The starting design is a nanobody set against a DUF2141 domain-containing protein from Alteromonadales. All structures and outcomes here are computed rather than measured, so real binding may differ.

Target: MKRMTLLTTLSLAFASNIALANSVTFTIEQVKNDKGTILAQLFKGATNYKAGKAVSAQQVKAKQGSISITFNNLEPGEYAIRYFHDENNNGKLETNMFGMPTEGYGYSNNAKGNFGPADYNDMKFTVSTTPITTQSTVSY

Starting nanobody: EVQLVESGGGLVQAGGSLRLSCAASGSIPKDNLMGWYRQAPGKQRVVVASISIEGITAYSNSVKGRFTISRDNAKNTVYLQMNSLKPEDTAVYYCWLKDDWAERYWGQGTQVTVSS

The predicted pose of the binder on its target:
Amino acid sequence: MKRMTLLTTLSLAFASNIALANSVTFTIEQVKNDKGTILAQLFKGATNYKAGKAVSAQQVKAKQGSISITFNNLEPGEYAIRYFHDENNNGKLETNMFGMPTEGYGYSNNAKGNFGPADYNDMKFTVSTTPITTQSTVSY
Amino acid sequence: EVQLVESGGGLVQAGGSLRLSCAASGSIPKDNLMGWYRQAPGKQRVVVASISIEGITAYSNSVKGRFTISRDNAKNTVYLQMNSLKPEDTAVYYCWLKDDWAERYWGQGTQVTVSS
């Protein structure tokens, strides 16, 4: 009397929700000098931008000319970037006594404000299935 | 968000005085700069005065000696005392507050009219 024990291996196929980890490389052009750092904030969507709620922020050493900042691990969607050249590393965009910037600053797509911050719709860009590169020229 | 509400505007004869107030509410940055711009009919907004949280002031040349800016930090309120008013001071006066990203929040404005 032969007893065969059948071992059934149940393979559970977990559907891994592979988040598409995309990136944007943001190139800042015409940086005036090597002083201090560049502070940049990435926003996902207009609501987060208006609330000042960045999904990512970076601080990199300033370098005269061109500097690139890469934001990794991004879900698909619309994004916007603001940045400034923090020449004295105090974490604040320097202004004169009337609130006008005296340090370099800018926005994605070279957006500009009118007596206030730039409009999200002028700043926005799309992250999808492939890495992207975008650029801005700093205003001094 | 920060909200700014101006008050104290009106009609005044030349040589008279007005006091403007601007109350800030909402998520006010601890270190902020507040001030006033004005816009005359058909002209761009121009600087008037500013005051830091520490009380350091600045004035445009056109108002220096006649206008005084002050603030009450406990009330998050800025004041503009306007003396020796001239018809050229006729404008909408806008209060503003600046944050660390140099973003300026603006009030709706208050009309000042100086008759000759």

Residues are numbered sequentially along each chain, not by an antibody scheme. The nanobody's framework and CDR loops gather around a target loop bearing Met97, Phe98 and Gly99. From CDR3, Trp101 lies across the target's strands and Glu103 forms a salt bridge with target Arg82, while Asp31 in CDR1 pairs with target Lys92.

## Design 1: L33I

Problem: What happens when L33I moves a side-chain branch closer to the backbone in CDR1?

Solution: The edit is predicted to be harmful and is dropped. Leu33 rests against target Met97, but with isoleucine the nanobody cannot be placed reliably. Both residues are hydrophobic, so shape may be what matters.

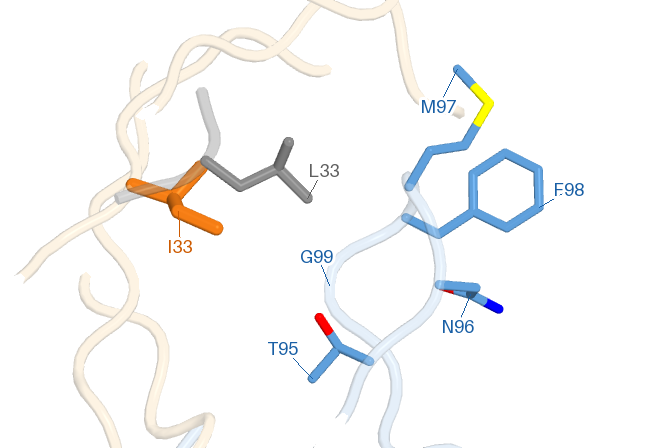
L33I beside target Thr95 to Gly99, with the old side chain gray, the new one orange and the target's residues blue. Here and below, any dashes link polar atoms that lie close in one sampled model; only those that persist from model to model count as bonds in the text.

## Design 2: R104S

Problem: How does R104S, which shortens a CDR3 side chain and removes its charge, fare?

Solution: Predicted binding is reduced, so arginine stays. Arg104 hydrogen-bonds to the backbone of target Phe98 and lies against Gly99. Serine is probably too short to do the same, though no dependable model of the complex emerges.

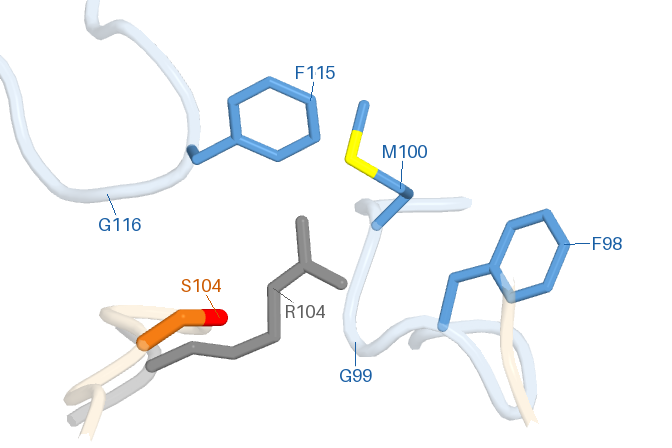
R104S with target Phe98, Gly99, Met100 and Phe115.

## Design 3: I56R

Problem: What does I56R do by putting a positive charge in CDR2?

Solution: The modelled interface improves, and this becomes the working design. Both isoleucine and arginine only graze target Met97 here, so the contacts do not explain the gain.

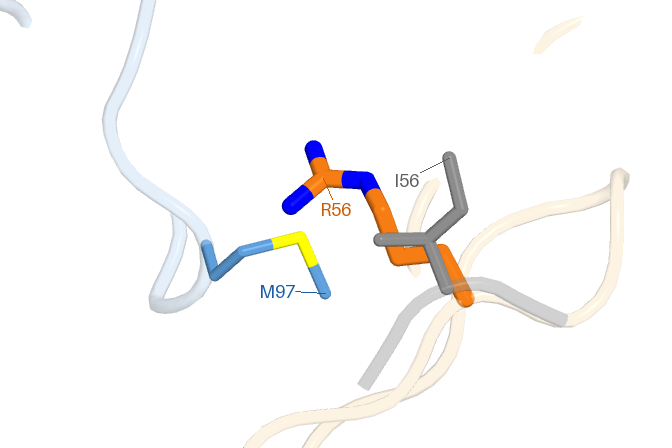
I56R beside target Met97.

## Design 4: K98A+E103Q+R104W

Problem: What follows when K98A+E103Q+R104W replaces three charged CDR3 residues?

Solution: The predicted effect is strongly positive, and all three edits are kept. Trp104 hydrogen-bonds to the target backbone at Gly99 instead of Phe98, and extends its packing to Met100, Phe115, Gly116 and Pro117. Gln103 trades the salt bridge for hydrogen bonds to target Tyr49 and Arg82.

Ala98 gives up most of lysine's contact with target Thr95 and Gly99, and binder Trp106 loses its hydrogen bond to target Phe115. Tryptophan's broad ring on a largely nonpolar patch plausibly outweighs these losses, but no edit is tested alone.

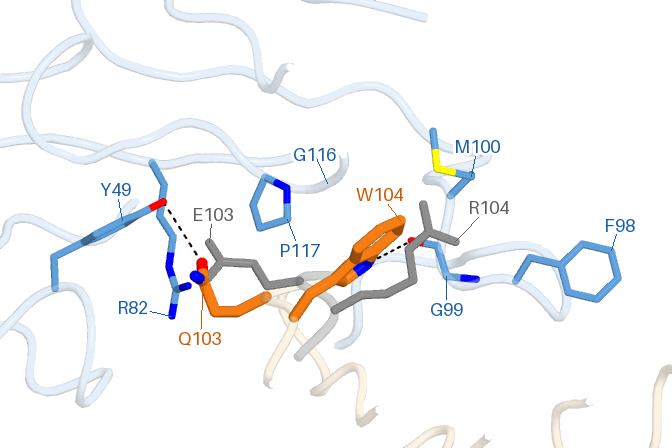
R104W+E103Q among target Tyr49, Arg82, Gly99, Met100 and Pro117.

## Design 5: N32Y+Q103R+W104L

Problem: How does the interface respond to N32Y+Q103R+W104L, spanning CDR1 and CDR3?

Solution: The modelled interface deteriorates sharply, and the edits are discarded. Leu104 merely brushes target Phe115 and Pro117, without tryptophan's hydrogen bond. Arg103 bonds to the backbone of target Tyr49 and Lys50 but brings its positive charge near Arg82. Position 32 makes no lasting contact either way. Lost packing and repulsion may both contribute.

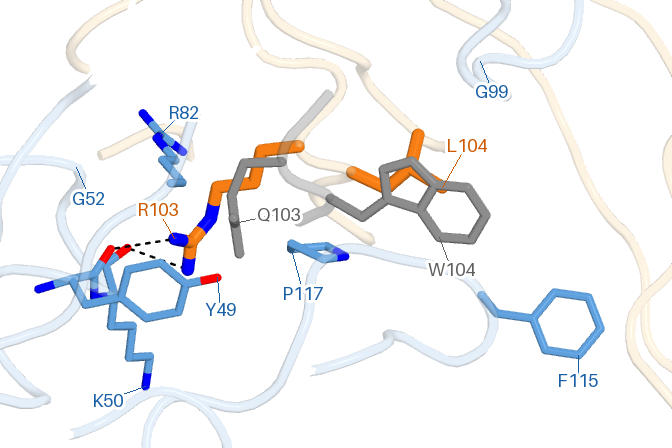
W104L+Q103R with target Tyr49, Lys50, Arg82, Phe115 and Pro117.

## Design 6: R56V

Problem: Does it matter if R56V puts a small, neutral residue in CDR2?

Solution: Predicted binding is essentially unchanged, and Arg56 stays. In the working design arginine now sits against target Met97, and valine does likewise, suggesting that the charge is dispensable.

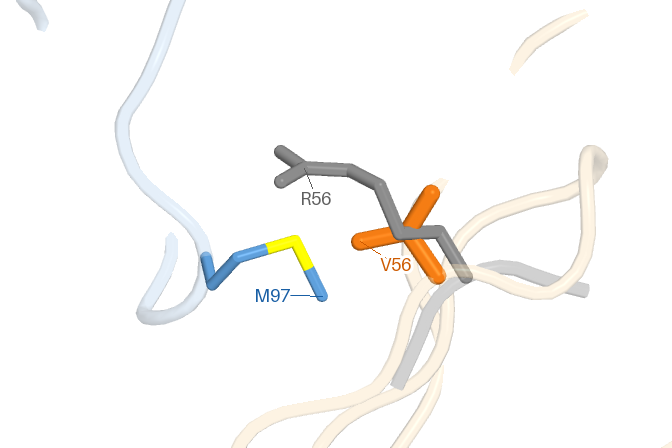
R56V next to target Met97.

## Design 7: R56I+Q103F+W104I

Problem: What comes of R56I+Q103F+W104I, which places purely nonpolar side chains in CDR2 and CDR3?

Solution: The set is predicted to be very harmful and is rejected. The complex is too uncertain to read new contacts from. Chemically, neither Phe103 nor Ile104 can make its predecessor's side-chain hydrogen bonds, and the earlier gain at position 56 is reversed, so the cause may be shared.

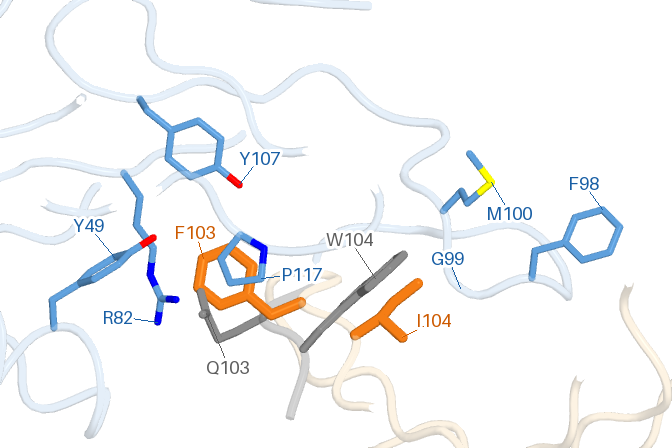
W104I+Q103F with target Tyr49, Arg82, Gly99 and Pro117.

## Design 8: L33W+T57V

Problem: What is the effect of L33W+T57V, which adds bulk in CDR1 and removes a CDR2 hydroxyl?

Solution: Predicted binding is greatly reduced, and neither edit is kept. Leu33 lies against target Met97 and Thr57 skims it, but their replacements yield no trustworthy arrangement. Together with L33I, this hints at a site fitted to leucine, although T57V could contribute.

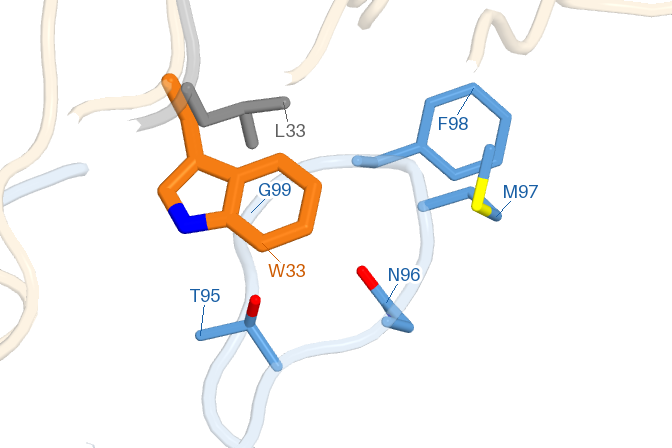
L33W alongside target Thr95 to Gly99.

## Design 9: D31R+A58G+Y105F

Problem: Where does D31R+A58G+Y105F, with an edit in each CDR, lead?

Solution: The predicted effect is negative, so the working design stands. Arg31 swaps the salt bridge with target Lys92 for hydrogen bonds to the backbone of Asn90 and Gly91. Gly58 loses most of alanine's packing against target Met97 and Phe98, and binder Arg56 slips off Met97. Binder residue 105 stays in faint contact with target Lys50. The lost charge pair and thinner packing are the likelier causes.

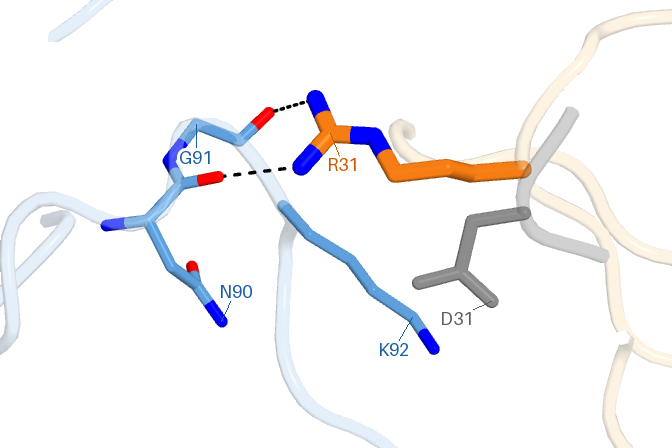
D31R near target Asn90, Gly91 and Lys92.

## Design 10: T57V+D100S+A102L

Problem: How does T57V+D100S+A102L, changing CDR2 and both neighbours of binder Trp101, turn out?

Solution: The modelled interface deteriorates badly, and the edits are set aside. Ser100 still meets target Lys92 but loses the backbone-to-backbone hydrogen bond with Leu93. Leu102 reaches beyond target Leu93 to the target's Pro101, Tyr105 and Tyr107, while position 57 remains peripheral.

Nearby, binder Gln103 lets go of target Tyr49 and Pro117, and binder Trp104 loses its bond to target Gly99. CDR3 may have shifted, costing more than leucine's extra contacts return.

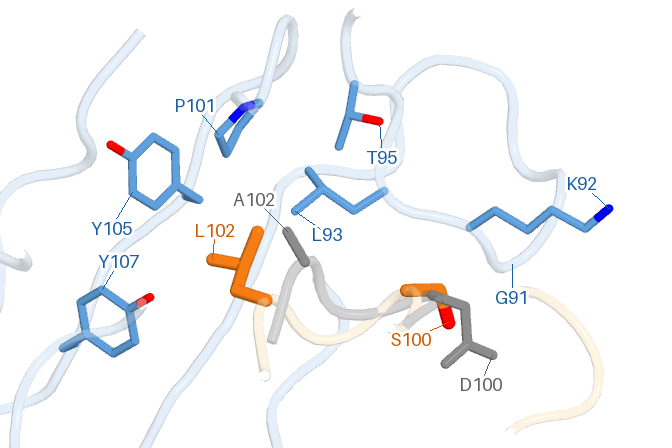
A102L+D100S with target Lys92, Leu93, Pro101, Tyr105 and Tyr107.

## Design 11: S50T+E54D

Problem: What do the conservative CDR2 edits S50T+E54D change?

Solution: The pair is predicted to be helpful and joins the working design. Like serine, Thr50 touches target Met97 and hydrogen-bonds to its backbone, while neither acid at position 54 has a steady partner on the target. The contacts reveal neither why this helps nor which edit is responsible.

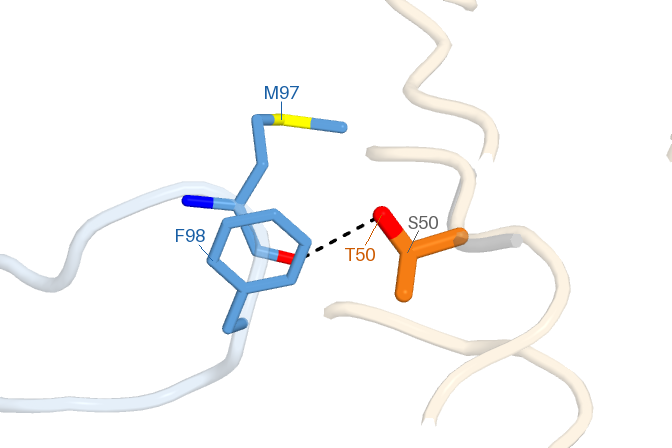
S50T beside target Met97 and Phe98.

## Design 12: I51N

Problem: What if I51N turns a hydrophobic CDR2 residue polar?

Solution: The edit is predicted to be harmless, but offers no gain and is not adopted. Either residue makes only glancing contact with target Met97, which may explain the indifference.

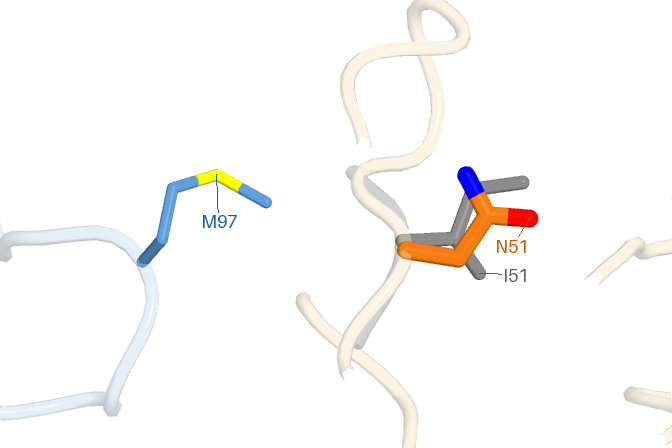
I51N near target Met97.

## Design 13: R56K

Problem: How does R56K, exchanging one positive CDR2 residue for another, compare?

Solution: Predicted binding is about the same, so arginine remains. Lysine leans on target Met97 as arginine and valine do, so this contact appears to accept varied side chains.

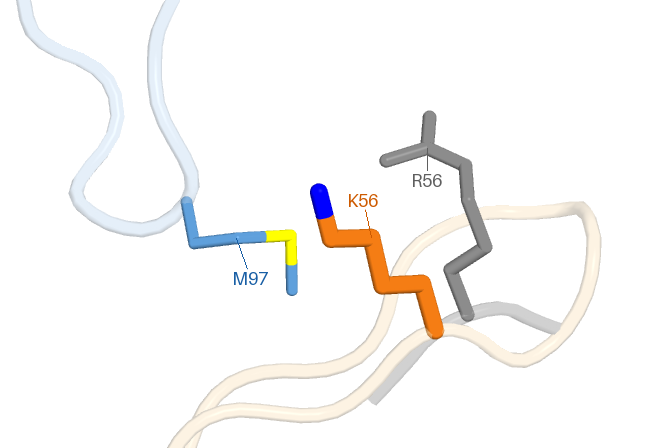
R56K with target Met97.

## Design 14: D31S+A102G+Q103F

Problem: What results when D31S+A102G+Q103F trims side chains in CDR1 and CDR3 and adds an aromatic ring?

Solution: The predicted effect is strongly negative, and nothing carries forward. Ser31 loses the salt bridge to target Lys92, and Gly102 scarcely reaches target Leu93. Phe103 lies against target Tyr49, Arg82 and Pro117 but lacks glutamine's hydrogen bond to Tyr49. The added packing apparently cannot offset the combined losses.

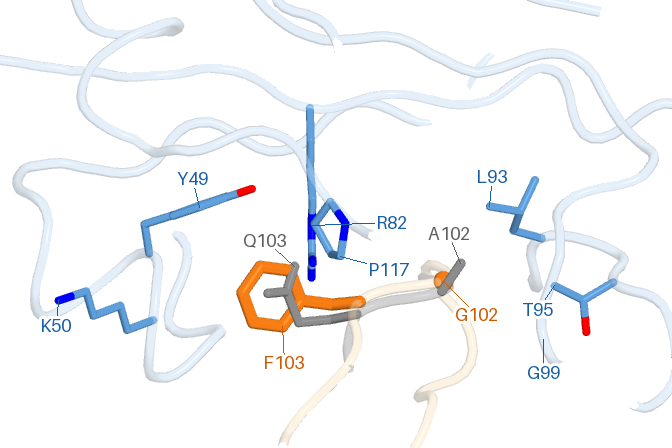
Q103F+A102G among target Tyr49, Arg82, Leu93 and Pro117.

## Design 15: A102K+Y105G

Problem: What does A102K+Y105G do by adding a charge to CDR3 and removing a ring?

Solution: Predicted binding is much reduced, and the working design is retained. Ala102 nestles against target Leu93, while binder Tyr105 hardly meets target Lys50. The edited nanobody finds no reliable placement. Lysine may crowd a nonpolar spot, or glycine may loosen the loop.

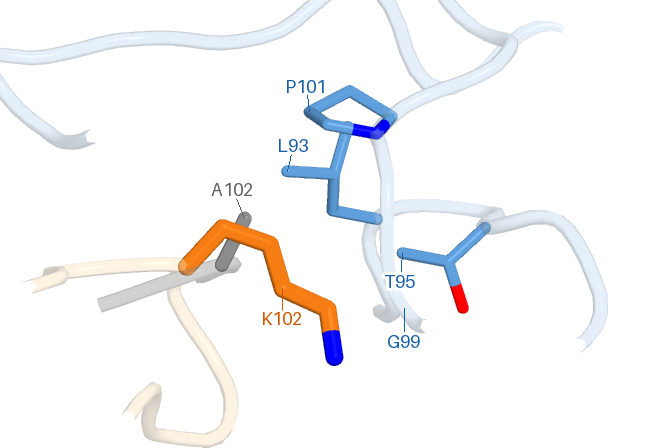
A102K with target Leu93, Thr95, Gly99 and Pro101.

## What this target wants

The best overall is design 11, which carries S50T+E54D+I56R+K98A+E103Q+R104W. Its interface is modelled with confidence, and predicted binding is greatly improved over the start.

Final nanobody: EVQLVESGGGLVQAGGSLRLSCAASGSIPKDNLMGWYRQAPGKQRVVVATISIDGRTAYSNSVKGRFTISRDNAKNTVYLQMNSLKPEDTAVYYCWLADDWAQWYWGQGTQVTVSS

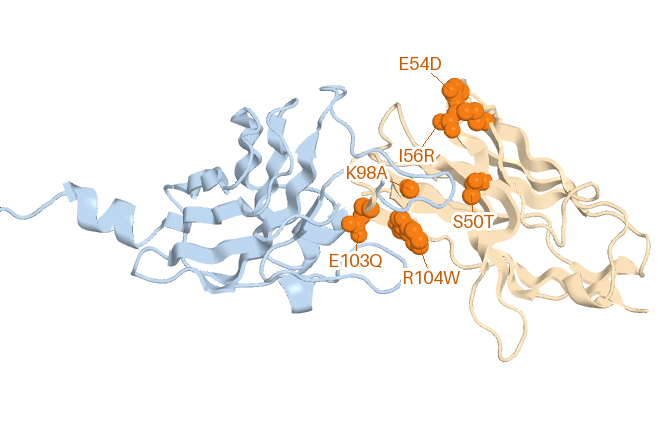
The final complex, with the target pale blue, the binder pale orange and side chains that differ from the start as orange spheres.

The predictions favor broad aromatic side chains in CDR3: Trp101, never varied here, on the target's strands, and Trp104 across its loops at Gly99, Met100 and Phe115 to Pro117. Around them, they favor Asp100 with its backbone bond to target Leu93, a small Ala102, and a neutral, polar Gln103 that bonds to target Tyr49. In CDR1, acidic Asp31 complements target Lys92. Much of this rests on edits made in groups.

Around target Met97 and Phe98, the favored design keeps the binder's nonpolar Leu33, Val47, Ala58 and Trp96, with Thr50 supplying a hydroxyl to the target backbone. At binder position 56, arginine, lysine and valine serve similarly.

On the binder, the predictions argue against replacing Leu33, shrinking residue 104 or removing the acid at 31. They also disfavor combinations that put glycine or a bulky side chain at 102, or arginine or phenylalanine at 103.